Refining a minibinder against a Paenibacillus DinB family protein

The target is a DinB family protein from Paenibacillus, and the sequence used here may be one domain of it.

Target sequence: MTLNAAARLESLLALVPVATADLSAEAMIIPPHPGKWSRLQILGHLCDSALHNLTRFVHAQHMPEPWQLQPYNQDEWVAAQRYADAPIDEIVALWVSLNRSIVRVIAHLREETAARNVLLPSGETQTLAWLIDDYVAHMNHHLRQILPGEETIAE

The site is mostly helical. It includes an N-terminal stretch from N4 to D22, a later stretch from W130 to R144, and neighbouring helices and loops. The starting minibinder has 87 residues and meets this surface with its first and third helices and its terminal loops.

Starting binder: SNLSGLTPAQRARQAAGLKKAIRSLVADMRGKGITKKADKALRKAEGTDSLKELMRINMKALNSIDEYDAEQAGVDLDDDDYFTVNQ

This is the structural model for those sequences.
Amino acid sequence: MTLNAAARLESLLALVPVATADLSAEAMIIPPHPGKWSRLQILGHLCDSALHNLTRFVHAQHMPEPWQLQPYNQDEWVAAQRYADAPIDEIVALWVSLNRSIVRVIAHLREETAARNVLLPSGETQTLAWLIDDYVAHMNHHLRQILPGEETIAE
Amino acid sequence: SNLSGLTPAQRARQAAGLKKAIRSLVADMRGKGITKKADKALRKAEGTDSLKELMRINMKALNSIDEYDAEQAGVDLDDDDYFTVNQ
């Protein structure tokens, strides 16, 4: 559950800086198609996701249940953050710092705290544990899009 | 590649970090019953200090865990709408 999510995040914290450094600057900055995010913008979106979810993970621990989750506009955030113009190393460092904070928040959650209820924008109720797992799954989905595939890593 | 700029000390630190990450993934895989792939990942990681090989092992382990978790939850990893919150 949350212990597994923390271990997954720690593994990604070791992997992502090395894997992004293996990519060329052009591969990071140039969008694959008109109207699509570059790898750098996707990494920036993961920083935005970390900022919002860090807040959610803290609130869900103490706010009255079910705590109502607030959505955000990912396109407006990526644009406003100007990730397309940001130094790659700065965005990697930001992603690392935010996710280290998330690991600290989630790694030792008590079972009863992780079971606290969150109200999703859909009207569905889920637990904090579910929300943490959803955060990691969303991150894995995007990282599959931007990191080298296992077959594309040079031998 | 940008990895070519690492000093031997930096490369050793990164390799150690990736090995530690692989051991954590192996523990998770074993808890899920993915023991054959976990044992293979650990053996391969212990046999190399290559950053690219360690990255490959790490990514393969993560994909195995991701596929297992998705199957348990009944979700399609390729479905962009599978997430219920604005991420």

All structures, and all judgments of whether a change helps, harms or preserves binding, are computed rather than measured. Each design is built on the baseline, the best design so far, and compared with it. Changes always refer to binder residues.

1. The first design makes S1->A, L18->F and A21->Y. S1 hydrogen-bonds to the backbone of target D22. In the first helix, L18 rests on target A14, L15 and V18, and A21 sits against target S11. With these changes, the binder is predicted to bind less avidly, so the baseline stays. The D22 hydrogen bond goes, the phenylalanine loses target V18, and the tyrosine spreads over target E10, S11 and A14. Aromatic rings may be too bulky here, though the loosened N-terminus could also matter.

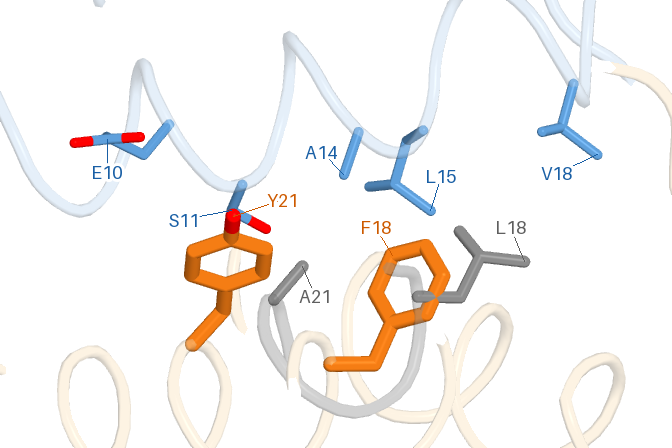
A21->Y and L18->F near target E10, S11, A14, L15 and V18, with old side chains gray, new ones orange and target residues blue. Each close-up shows one of several predicted models, with close polar atoms joined by dashes; the description keeps to bonds found in a majority of the models.

2. Next come L25->Q, D28->Y and D69->Y. L25 touches target S11, D28 grazes target N4 and R8, and D69 forms a salt bridge with that arginine. In a word, the prediction is worse. The glutamine keeps S11, while the tyrosines reach target N4 and target D133 and A137, respectively. Removing both acids near R8 plausibly costs more than the rings recover.

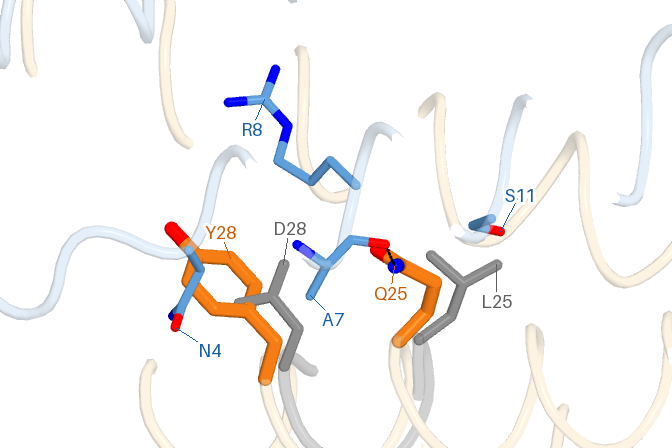
L25->Q and D28->Y beside target N4, A7, R8 and S11.

3. This design combines S1->R, L77->F and N86->L. S1 bonds to target D22, L77 brushes target H141 and R144, and N86 engages target R56, P71 and Y72. Modelled binding is equivalent, and nothing is carried forward. The arginine pairs with target D89 and the phenylalanine meets R144. The leucine leaves P71 and Y72 for target L120 and W130, perhaps an even trade of polar for nonpolar contact.

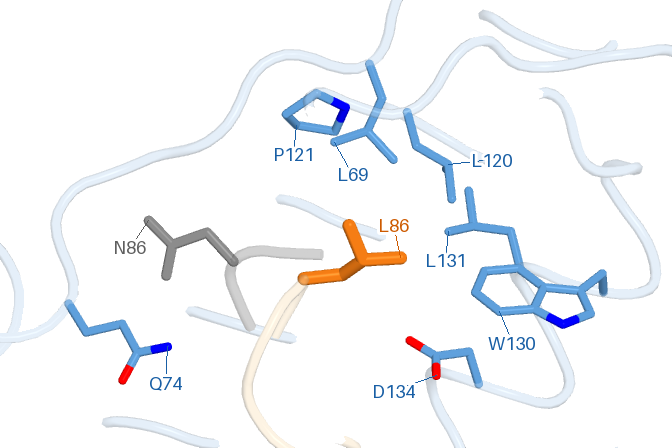
N86->L among target L69, Q74, L120, W130, L131 and D134.

4. The changes are G17->I, L62->W and F83->Y. G17 scarcely reaches target A14, L62 in the third helix touches target R8 and L12, and F83 lies on target A137, H138 and H141. On this prediction, binding is about the same, and the baseline stands. The isoleucine meets A14, the tyrosine keeps the old ring's partners, and the tryptophan extends to target N140, L143, R144 and L147. The added contact does not explain the flat result.

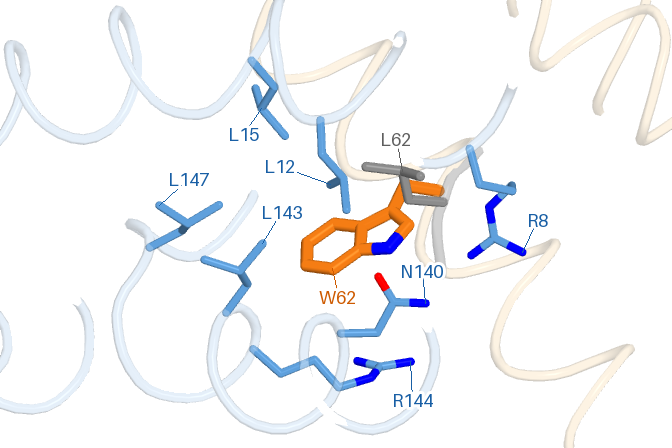
L62->W near target R8, L12, N140, L143, R144 and L147.

5. In the C-terminal loop, the changes are Y82->R and Q87->K. Y82 touches target A137, and Q87 hydrogen-bonds to target N53, D134 and Y72. This variant is expected to bind more tightly, and it becomes the baseline. The arginine makes little contact, while the lysine keeps a backbone bond to Y72 and lies against target Q74. Binder V85 and N86 gain hydrogen bonds to target R56 and D134, respectively, so the benefit may come from a resettled loop.

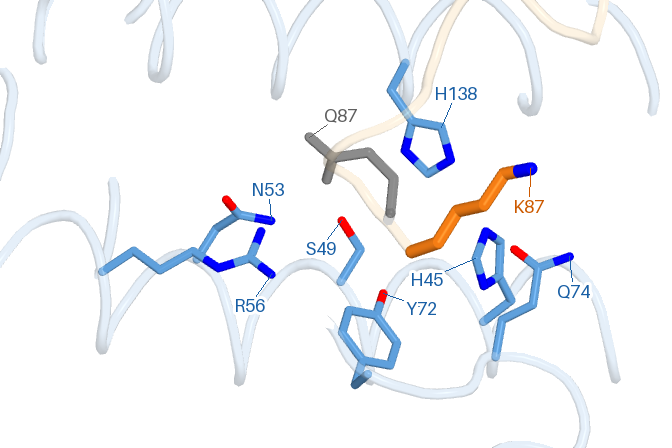
Q87->K near target N53, R56, Y72, Q74 and H138.

6. This design tries K52->R, L62->F and K87->F. K52 pairs with target D22 and touches the target's C-terminal tail, L62 meets target L12, and K87 contacts target Y72 and Q74. The binder is predicted to bind much as before, so the changes are dropped. F62 adds target R8 and N140, and F87 settles among target N53, L131, D134, Y135 and H138. R52 keeps the salt bridge but loses the tail, which might offset those gains.

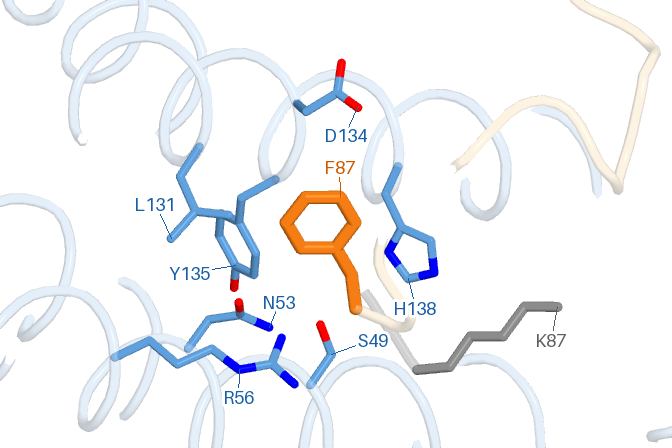
K87->F among target N53, L131, D134, Y135 and H138.

7. Here N58->H and D80->P accompany K87->F. N58 touches target L15, D80 hydrogen-bonds to target H141, and K87 lies by target Y72 and Q74. The computed verdict is better, and all three changes enter the baseline. The histidine keeps L15 and bonds to the backbone of target S11, the proline gives up the H141 bond, and F87 fills the same pocket as in design 6. The histidine and phenylalanine may both improve the fit, but neither is tested alone.

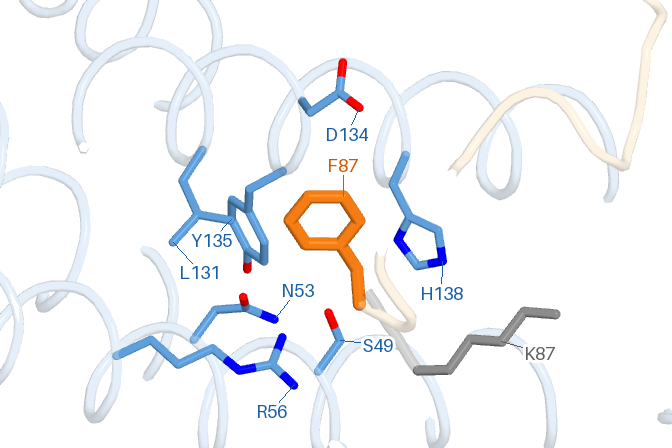
K87->F in the pocket lined by target L131, D134, Y135 and H138.

8. The third helix receives K52->R, E71->K and A73->R. K52 contacts target D22, I153 and E155, while the other two have no lasting partner. Predicted binding matches the baseline, which is kept. R52 preserves the D22 salt bridge, K71 stays free, and R73 pairs with target D134. Either basic residue seems adequate at 52, and the new ion pair may add little because water competes for surface charges.

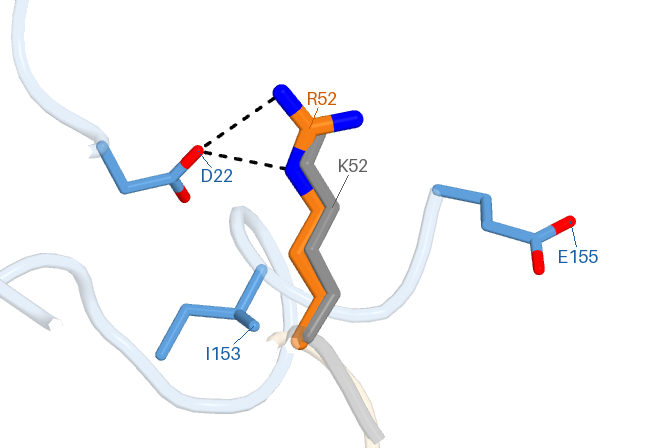
K52->R with target D22, I153 and E155.

9. Next are S1->T, D66->E and F87->L. S1 skims target A21 and D22, D66 hydrogen-bonds to target N140, and F87 occupies its pocket. On this prediction, binding is essentially no different, and the baseline remains. The threonine stays peripheral, and the glutamate keeps N140 while adding a salt bridge to target R144. The leucine retains target D134, Y135 and H138, suggesting that a nonaromatic hydrophobe can serve, at least alongside these changes.

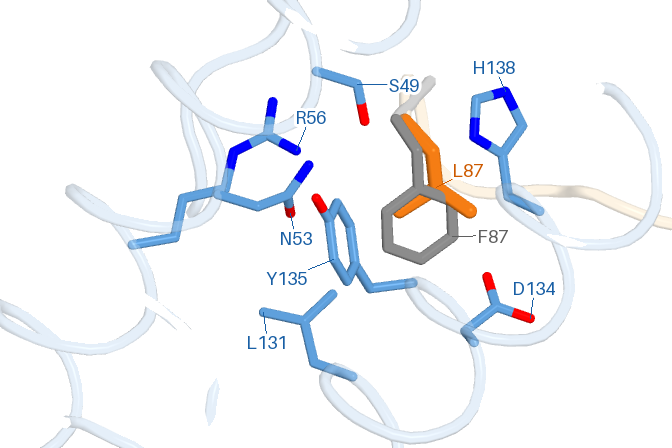
F87->L near target N53, L131, D134, Y135 and H138.

10. This design pairs L18->N with R56->K. L18 covers target A14, L15 and V18, and binder R56 leans on target I153. The variant is expected to bind less tightly and is set aside. The asparagine offers only a hydrogen bond to the A14 backbone, and the lysine finds no stable partner. Placing an amide against a nonpolar patch is a likely cost, along with losing I153.

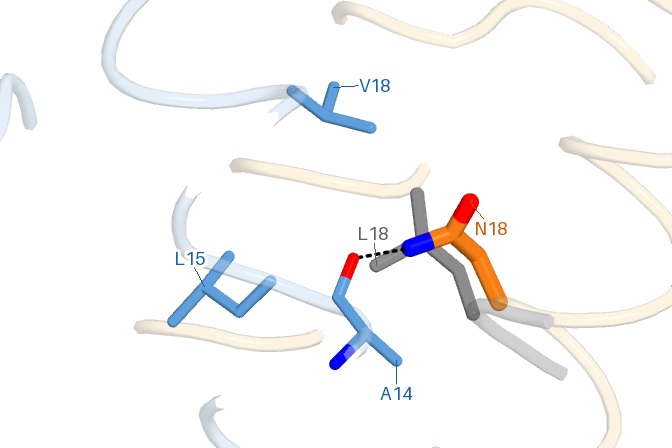
L18->N facing target A14, L15 and V18.

11. The changes are Q14->H, D28->E and L62->F. Q14 touches target V18, D28 forms a salt bridge with target R8, and L62 lies against the same arginine. The binder is predicted to bind more avidly, and this becomes the baseline. The histidine keeps V18, the longer glutamate holds its salt bridge while resting on target N4 and R8, and F62 spans target R8, L12 and N140. Closer packing around R8 may be responsible, although L62->F came with no net gain in design 6.

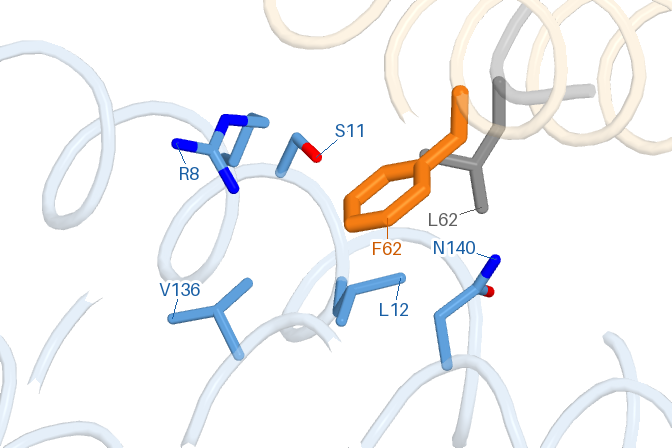
L62->F near target R8, S11, L12, V136 and N140.

12. This design introduces H58->W, D66->W and T84->F. H58 hydrogen-bonds to target S11 and touches target L15, D66 bonds to target N140, and T84 grazes target L120 and W130. The prediction is far worse, and the baseline is retained. Each ring finds partners: W58 adds target L12, W66 trades N140 for target V136 and A137, and F84 presses against L120 and W130. However, the binder shifts position, and its L18 and L25 lose contacts. The combined bulk probably prevents the original fit.

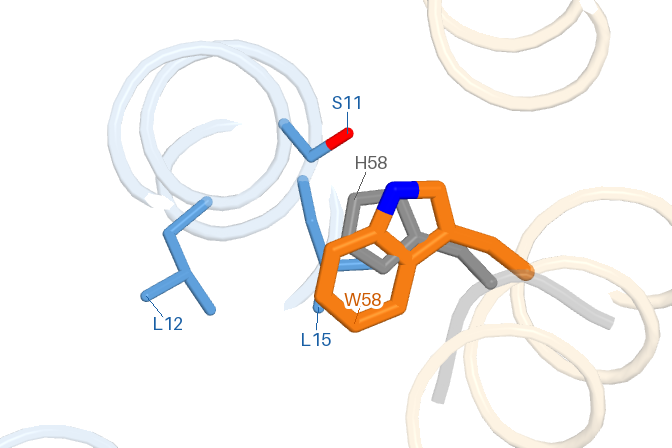
H58->W against target S11, L12 and L15.

13. Next come N2->A, N63->D and F83->M. N2 brushes target A21, N63 engages target N140, R144 and E150, and F83 covers target D134, A137, H138 and H141. Modelled binding is looser, so none is adopted. The alanine draws closer to target A21, but the aspartate keeps only N140 and the methionine has no settled contact. A flexible chain may be a poor substitute for the flat ring, and E150 may repel the new acid.

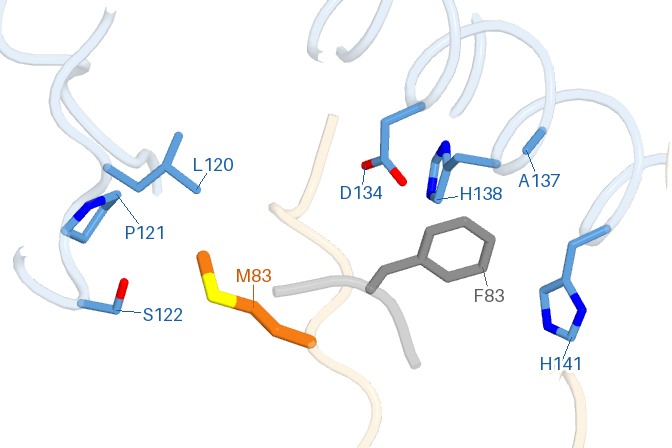
F83->M near target D134, A137, H138 and H141.

14. The changes are A21->V and L51->E. Binder A21 sits against target S11, and L51 touches target V18. On this prediction, binding is weaker, and the baseline holds. The valine adds target A14, while the glutamate still lies on V18. A charge on that nonpolar spot, near the acidic target D22, may be unfavorable, and branched valine suits a helix less well than alanine.

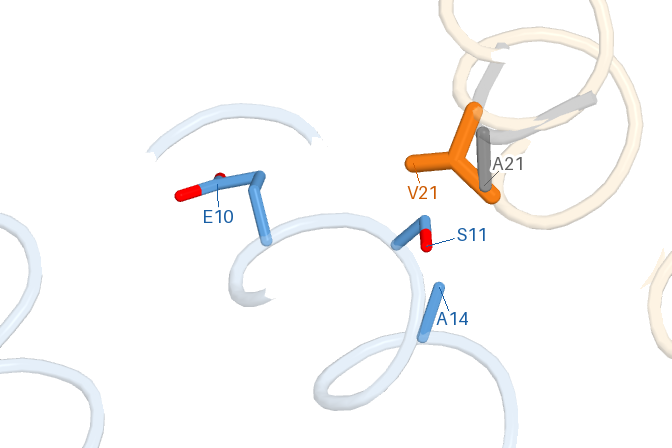
A21->V beside target E10, S11 and A14.

15. This design makes H58->S, D69->Y and F83->N. H58 holds target S11 and L15, D69 only skims target R8, and F83 covers the patch around target H138. The variant is expected to bind less tightly and is not kept. The tyrosine rests on R8, but the serine loses touch with the target and the asparagine retains only target H141. Both smaller side chains probably leave useful surface uncovered.

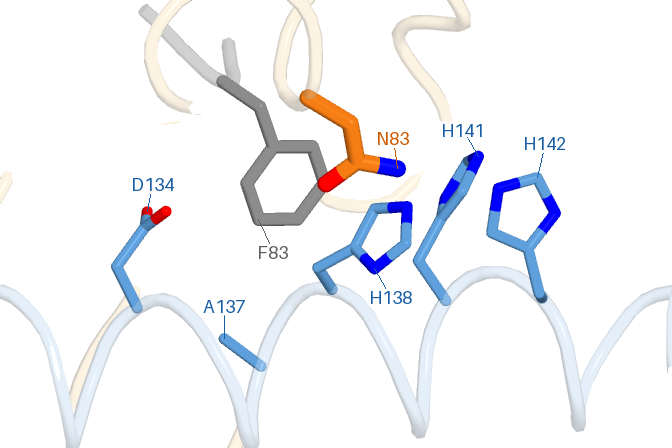
F83->N near target D134, A137, H138, H141 and H142.

The best overall is design 11, which has a confidently modelled interface and is predicted to bind far better than the start. It carries Q14->H, D28->E, N58->H, L62->F, D80->P, Y82->R and Q87->F.

Final binder: SNLSGLTPAQRARHAAGLKKAIRSLVAEMRGKGITKKADKALRKAEGTDSLKELMRIHMKAFNSIDEYDAEQAGVDLDDPDRFTVNF

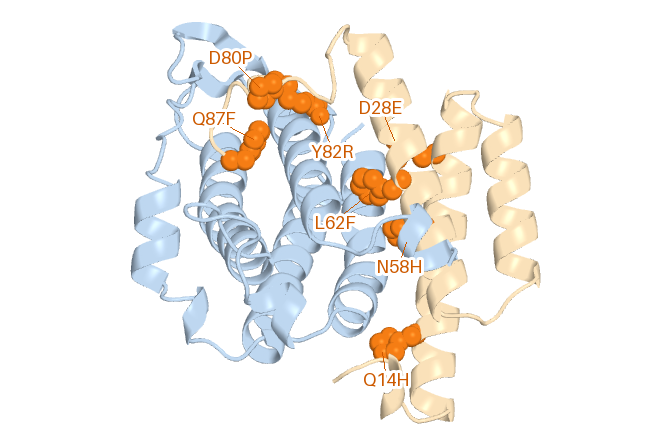
The final complex, with the target pale blue, the binder pale orange and side chains that differ from the start as orange spheres.

Because changes came in groups, the preferences at single positions are inferences. Along the target's N-terminal helix, the predictions favor nonpolar cover from binder L18, L51, M55 and M59, a small residue at 21, and histidine at 58 to reach target S11. Around target R8 they favor glutamate at 28 and phenylalanine at 62. A basic residue at 52 pairs with target D22, and binder N63 and D66 supply hydrogen bonds to target N140.

In the binder's C-terminal loop, the predictions favor an aromatic ring at 83 against target A137, H138 and H141, and phenylalanine or possibly leucine at 87 beside target Y135. They argue against polar or charged residues at 18 and 51, removing the ring at 83, stripping the acids near target R8, and crowding in several large aromatics at once.